Substitutions in a minibinder against a bacterial N-acetyltransferase domain

The target was a bacterial N-acetyltransferase domain-containing protein.

Target sequence: MAEIKIELLSNTPGTRAALSRILVEVVANGGSVGFMHPLSLVEADSFWEASLTAAAKGDRIVLGAFEGSNLVATVTLLLSLPPNQPHRAEIAKMMTLVSYRGRGIAKMLLQAAEGLAVEHQRTLLVLDTAQYEGASGLYEKQGFNLTGIIPDYALKPHGGLTGTMVYWKRIGKAV

Starting binder sequence: VKWTSRDQRLALAMWPLDQEPGDLPFARFLFRAAILGRGSLSPERKRRLDRLARKYRRQIERQ

All structures and binding outcomes described here were computed, and none was measured.

1. The first variant, p.Ser5Ala/p.Arg6Asp, altered the binder's first helix, where Ser5 had hydrogen-bonded to target Glu3 and touched Lys5, and Arg6 had no lasting contact. Predicted affinity increased over the starting design, and the variant became the reference. Ala5 lay against target Glu3 without the hydrogen bond, while Asp6 made no steady interaction. Binder Arg9 and Pro16 took over contacts with target Met108 and Gln111, respectively, from binder Leu12. The serine's hydrogen bond therefore seemed dispensable, although neither substitution could be credited alone.

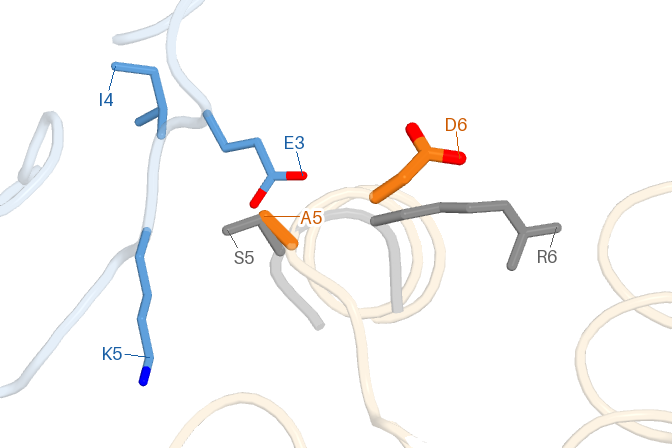
The p.Ser5Ala/p.Arg6Asp substitutions near target Glu3, Ile4 and Lys5, with old side chains gray, new ones orange and target residues blue. Dashes in these pictures mark polar contacts in a single prediction; some don't hold up in repeat predictions, and the text doesn't count them.

2. In the second helix, p.Ile35Val shortened a side chain that had rested against target Ile6, Leu8 and Leu116. Predicted affinity fell sharply, and the reference was kept. The variant could not be placed reliably on the target. Valine is only one carbon smaller, which suggested that this hydrophobic patch required the full reach of isoleucine.

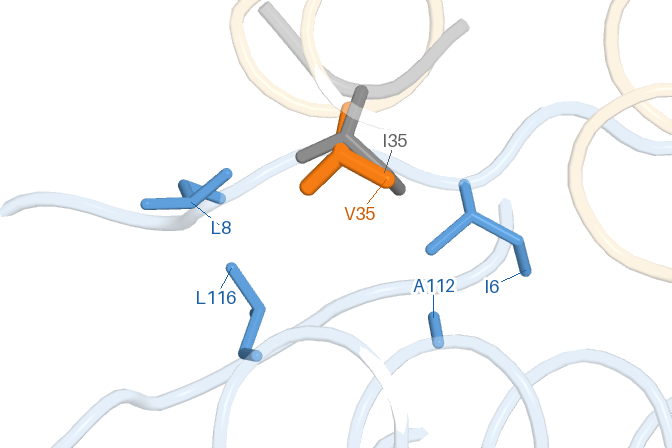
Substitution p.Ile35Val beside target Ile6, Leu8, Ala112 and Leu116.

3. The variant p.Asp18Asn/p.Arg28Lys changed a loop residue without persistent contacts and a second-helix arginine that formed a salt bridge with target Glu119. It was predicted to be severely damaging and was discarded. Asn18 remained unengaged, and Lys28 only grazed Glu119. Binder Ile35 gained target Ala112, but binder Arg9 and Pro16 lost their contacts. Lysine may have lacked the reach and hydrogen-bonding geometry of arginine, though the paired substitution left the cause uncertain.

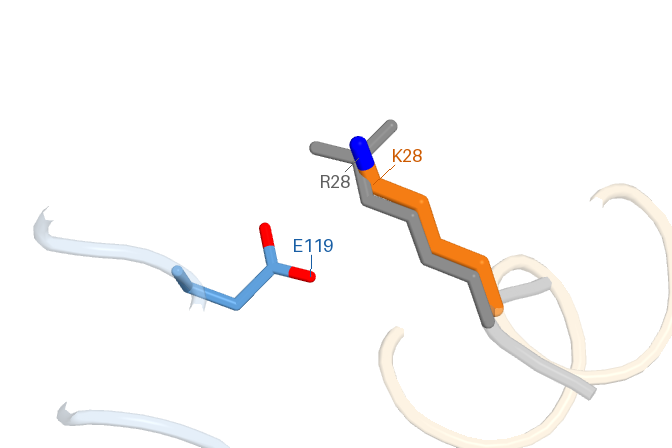
Substitution p.Arg28Lys with target Glu119.

4. With p.Arg9Met/p.Ile35Arg, the binder exchanged both its first-helix contact with target Met108 and the isoleucine covering target Ile6, Leu8 and Leu116. Predicted affinity decreased greatly, so neither substitution was retained. No dependable binding geometry emerged. Forcing a charge into the hydrophobic patch was a plausible cause, but the contribution of Met9 could not be separated.

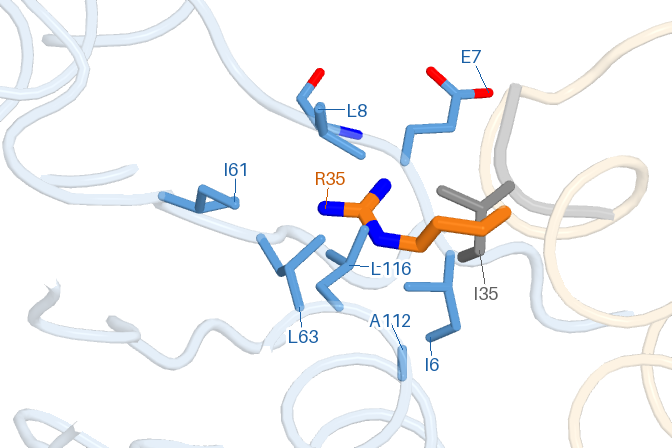
Substitution p.Ile35Arg, overlaid on the reference pose, among target Ile6, Glu7, Leu8, Ile61, Leu63, Ala112 and Leu116.

5. Binder Gln8, in the first helix, had lain along target Lys5 and Ile6 and hydrogen-bonded to the Ile6 backbone before its replacement in p.Gln8Ile. This substitution was expected to reduce affinity drastically, and the reference stood. The position of the binder became uncertain. Isoleucine has no polar side-chain group, so it presumably left the backbone of that target strand without its partner.

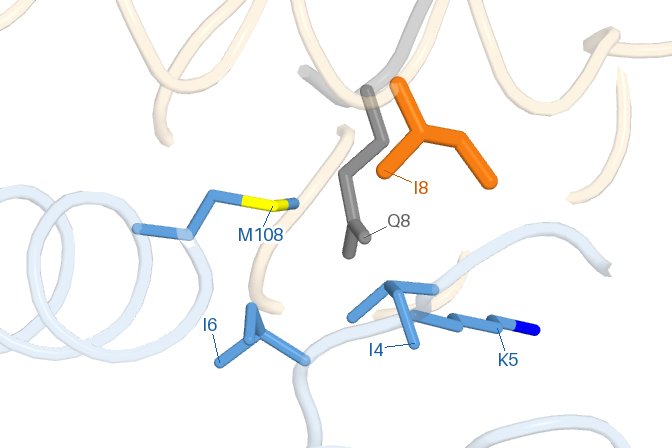
Substitution p.Gln8Ile, overlaid on the reference pose, near target Ile4, Lys5, Ile6 and Met108.

6. The substitution p.Phe31Lys replaced a second-helix aromatic ring that had covered target Ala112, Gly115 and Leu116. A steep fall in predicted affinity followed, and the variant was set aside. It yielded no credible arrangement of the complex. Small residues such as alanine and glycine leave a shallow surface on a helix, which a broad ring probably filled better than a flexible, charged chain.

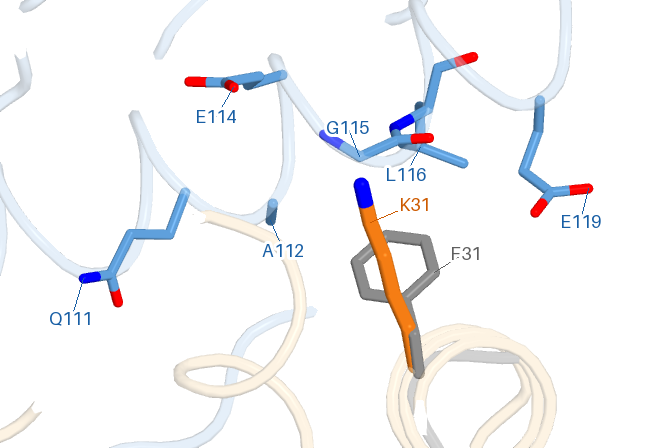
Substitution p.Phe31Lys, overlaid on the reference pose, facing target Gln111, Ala112, Gly115, Leu116 and Glu119.

7. Neither residue altered in p.Met14Leu/p.Arg47Ala, in the binder's first and third helices respectively, had maintained contact with the target. The pair was predicted to be advantageous and was carried into the new reference. The replacements also stayed clear of the target. However, binder Leu12 regained target Met108 and Gln111, and binder Trp15 hydrogen-bonded to the Gln111 backbone, while binder Pro16 lost its contact there. An indirect adjustment of the first helix may have been responsible, through either substitution or both.

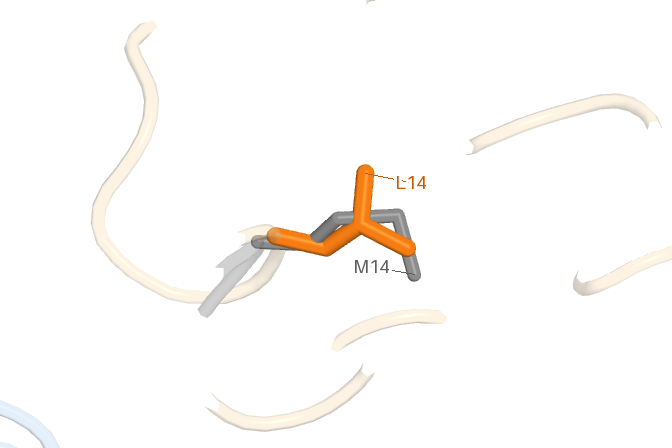
Substitution p.Met14Leu, with no target residue near enough to be drawn.

8. In p.Ala13Leu, a first-helix residue that had only brushed target Gln111 was enlarged. Predicted affinity fell substantially, and Ala13 was kept. Leucine made no better contact with Gln111, while binder Ala5, Arg9 and Leu12 lost touch with target Lys5, Met108 and Ile6, respectively. The added bulk appeared to have disturbed the seating of the helix without offering anything in return.

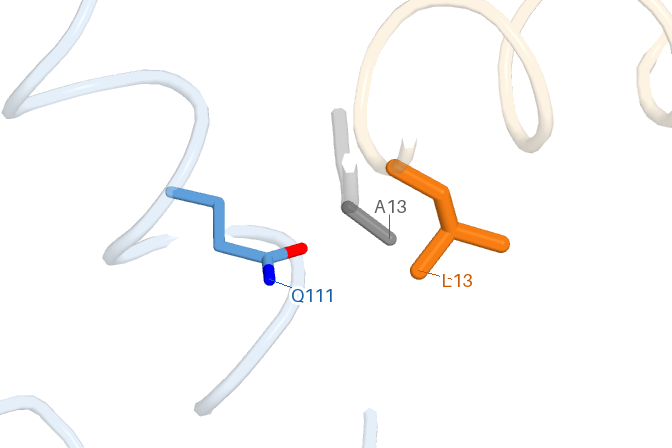
Substitution p.Ala13Leu next to target Gln111.

9. The single substitution p.Arg28Ala truncated the binder arginine that paired with target Glu119. It was predicted to be highly damaging, leaving the reference unchanged. No trustworthy complex was obtained. Alanine cannot form the salt bridge, and this isolated change supported the inference that Arg28 had also mattered in variant 3.

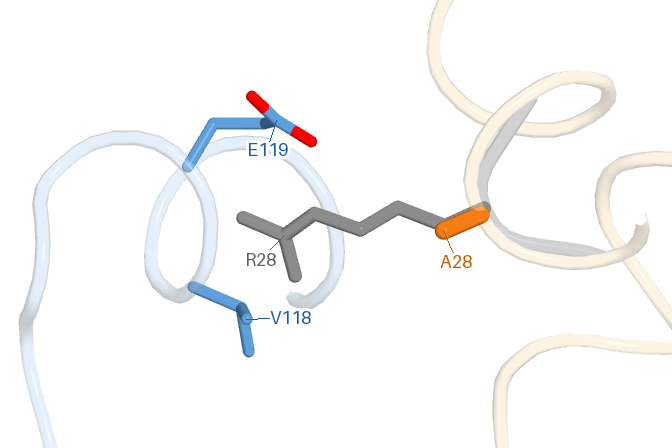
Substitution p.Arg28Ala, overlaid on the reference pose, opposite target Val118 and Glu119.

10. Binder Trp15, at the end of the first helix, had contacted target Glu114, Gly115 and Val118 and hydrogen-bonded to the Gln111 backbone; p.Trp15Ser removed its ring system. Predicted affinity rose, and this variant became the reference. Ser15 made only a glancing contact with Gly115, so the contacts did not explain the gain. The tryptophan may have fitted awkwardly despite its extensive interactions.

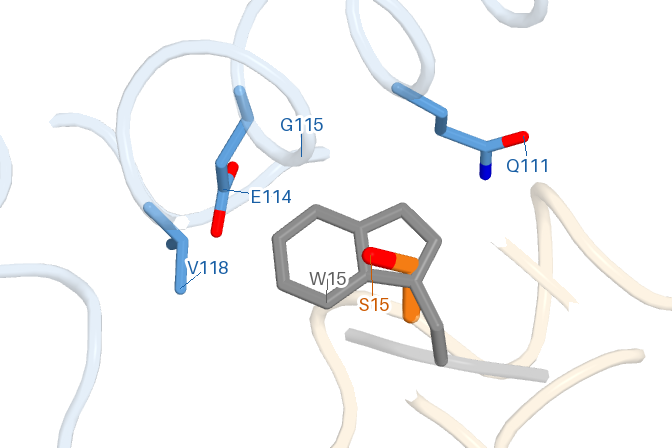
Substitution p.Trp15Ser alongside target Gln111, Glu114, Gly115 and Val118.

11. Near the binder's amino terminus, p.Trp3Met replaced a loop residue in marginal contact with target Lys5. The substitution was expected to enhance affinity and was adopted into the reference. Met3 approached Lys5 just as lightly. The contacts offered no reason for the improvement, although a large aromatic group was apparently unnecessary here.

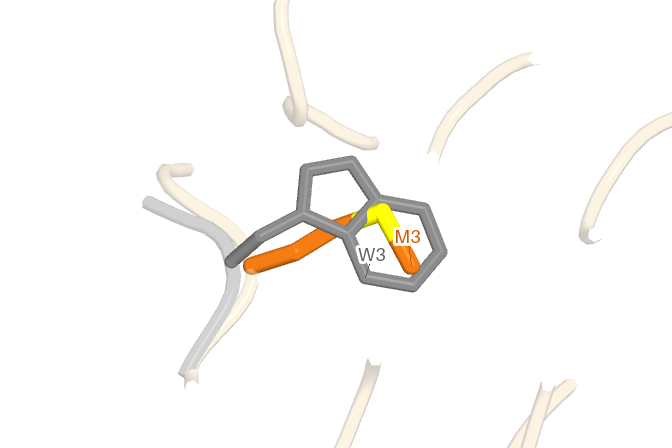
Substitution p.Trp3Met, shown without target residues because none lay close enough.

12. The variant p.Gln8Ala returned to the binder glutamine that touched target Lys5 and Ile6 and hydrogen-bonded to the latter's backbone. Predicted affinity decreased markedly, and Gln8 was retained. The binder again lacked a well-defined placement. Since both a small and a bulky nonpolar replacement had fared poorly, loss of the hydrogen bond was the likeliest shared cause.

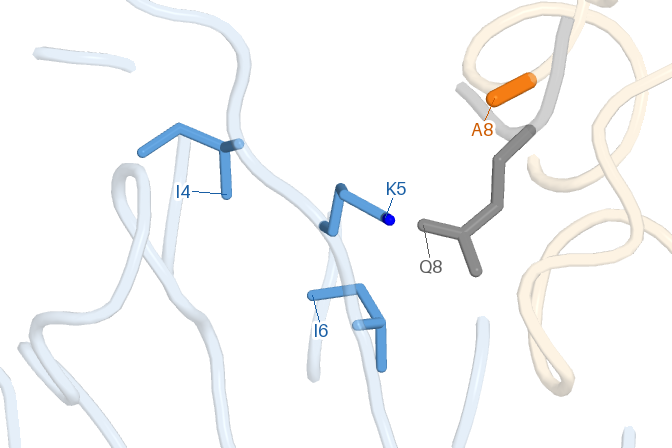
Substitution p.Gln8Ala near target Ile4, Lys5 and Ile6.

13. In the current reference, binder loop residue Asp18 formed a salt bridge with target Lys173, and p.Asp18Gln removed its charge. The substitution was predicted to be tolerated, with essentially no change, and the reference was kept. Gln18 had no lasting partner on the target. The bridge probably contributed little, as is common for charge pairs between flexible, solvent-exposed segments.

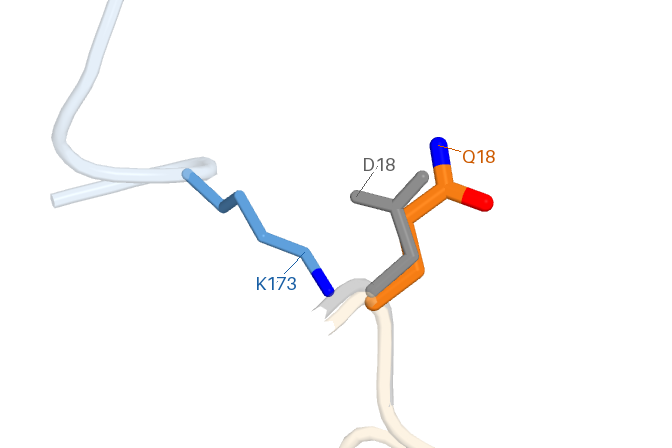
Substitution p.Asp18Gln with target Lys173.

14. Tyrosines were introduced by p.Thr4Tyr/p.Leu12Tyr at a binder loop position without steady contacts and at a first-helix leucine nestled against target Ile6, Met108 and Ala112. The pair was expected to reduce affinity greatly and was not carried forward. No convincing bound orientation was found. A larger ring with a polar hydroxyl may have fitted poorly in the leucine's hydrophobic site, although an effect of Tyr4 could not be excluded.

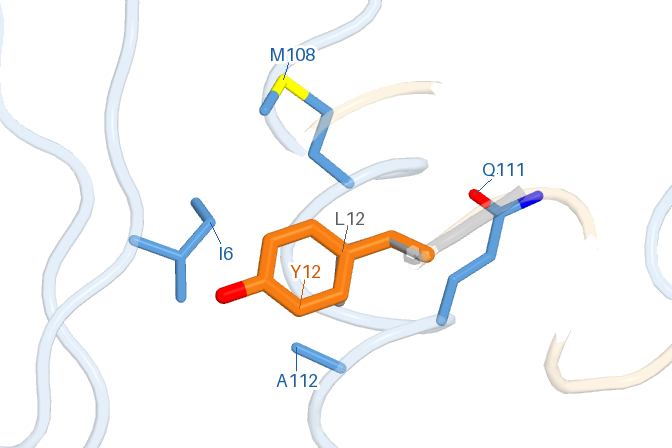
Substitution p.Leu12Tyr among target Ile6, Met108, Gln111 and Ala112.

15. The variant p.Pro16Val/p.Phe31Ala altered a binder loop proline that skimmed target Gln111, Glu114 and Lys169, together with the phenylalanine lying across target Ala112, Gly115, Leu116 and Glu119. Predicted affinity fell far below that of the reference, which remained in place. The complex could not be modelled with confidence. Loss of the ring was a likely cause, consistent with variant 6, but replacing proline might also have loosened the loop.

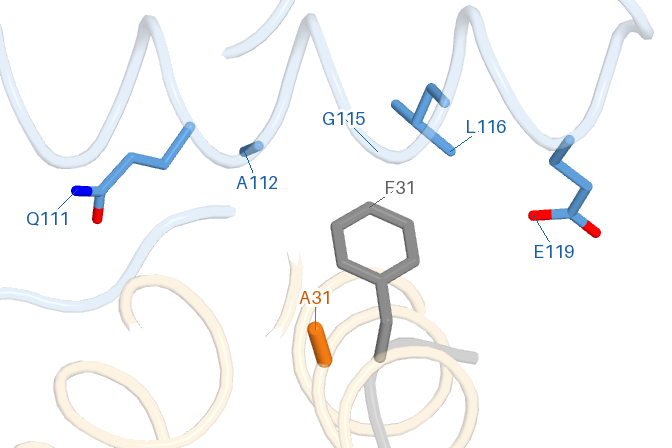
Substitution p.Phe31Ala facing target Gln111, Ala112, Gly115, Leu116 and Glu119.

16. By this stage, binder Arg28 touched target Val118 and hydrogen-bonded to the Gly115 backbone in addition to bridging to Glu119; p.Arg28Ile put a branched hydrocarbon in its place. The predicted effect was severely damaging, and arginine was kept. The binder's location was left unresolved. Taken with the lysine and alanine variants, this suggested a need for the long, charged guanidinium-bearing chain, which neither nonpolar bulk nor charge alone seemed to replace.

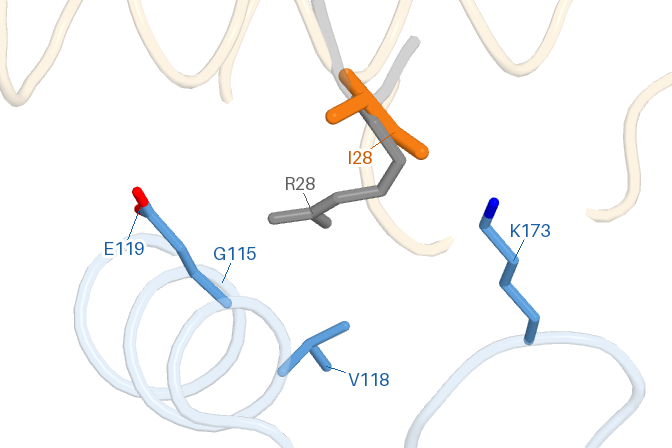
Substitution p.Arg28Ile near target Gly115, Val118, Glu119 and Lys173.

17. In p.Ala5Asn/p.Leu36Asn, amides replaced the binder alanine adjoining target Glu3 and Lys5 and the second-helix leucine resting on target Leu116. Predicted affinity decreased, and the reference was retained. Asn5 hydrogen-bonded to the backbone of target Ala2 and touched Ile4 and Lys5, whereas Asn36 lost hold of the target. Binder Ile35 shifted from target Ile6 to Leu8, and binder Arg9 and Arg28 added close contacts with target Met1 and Glu119, respectively. Reduced hydrophobic coverage may have outweighed these gains, though neither substitution was tested alone.

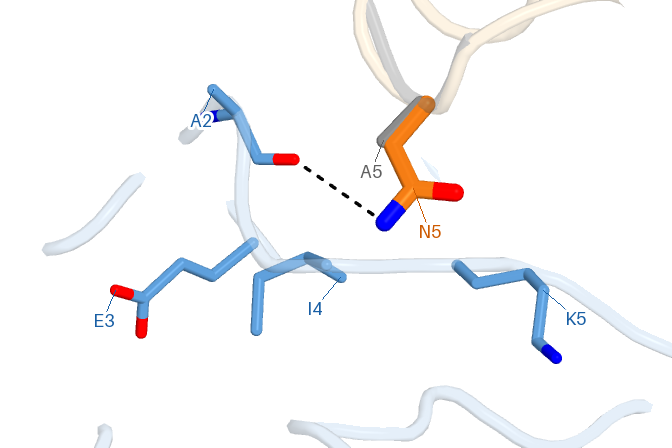
Substitution p.Ala5Asn beside target Ala2, Glu3, Ile4 and Lys5.

18. At the start of the binder's second helix, p.Leu24Ser/p.Pro25Arg replaced a leucine that grazed target Ala174 and a proline without sustained contacts. Predicted affinity was essentially unchanged, so the reference stayed. Neither new side chain engaged the target, although binder Leu12 gained a contact with target Gln111. These positions seemed peripheral enough to accept very different chemistry.

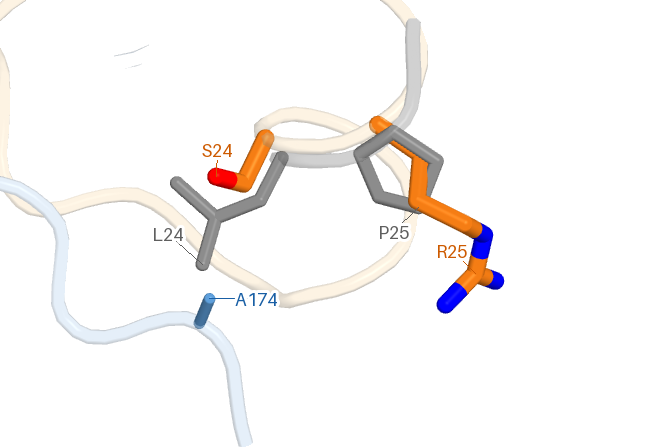
The p.Leu24Ser/p.Pro25Arg substitutions with target Ala174.

The best design overall was variant 11, which carried p.Trp3Met/p.Ser5Ala/p.Arg6Asp/p.Met14Leu/p.Trp15Ser/p.Arg47Ala. Its predicted affinity was far higher than that of the starting design, and its interface was modelled with confidence.

Final binder sequence: VKMTADDQRLALALSPLDQEPGDLPFARFLFRAAILGRGSLSPERKARLDRLARKYRRQIERQ

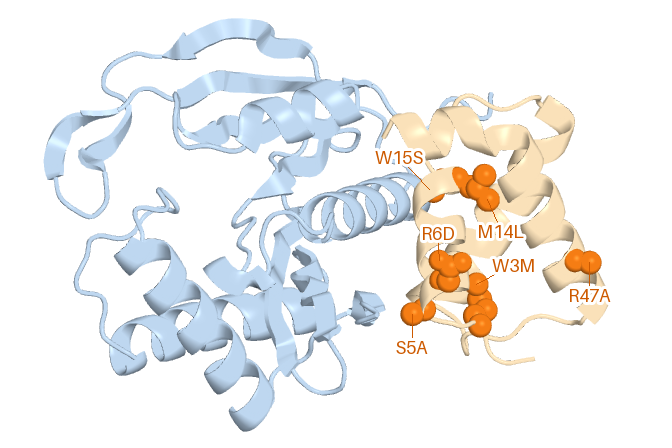
The whole final complex, with the target pale blue, the binder pale orange and side chains differing from the start as orange spheres.

The predictions favored a binder that covered the hydrophobic surface between the target's first strand and the helix bearing Met108 to Glu119. That coverage came from an aromatic ring at binder position 31, over target Ala112, Gly115 and Leu116, and a full-length isoleucine at position 35, against target Ile6 and Leu116. Binder Leu12 and Leu36 extended it, although both were changed only in pairs. The favored polar anchors were binder Gln8, hydrogen-bonded to the backbone of target Ile6, and binder Arg28, paired with target Glu119. Binder Arg32 also bridged to Glu119 but was never varied.

Around this core, the predictions favored alanine at binder position 13 and smaller residues than tryptophan at positions 3 and 15, while positions 18, 24 and 25 accepted the replacements tried in variants 13 and 18. They disfavored shrinking the central hydrophobic side chains, placing charge among them, and replacing either anchor, even with a chemically similar residue in the variant that carried Lys28.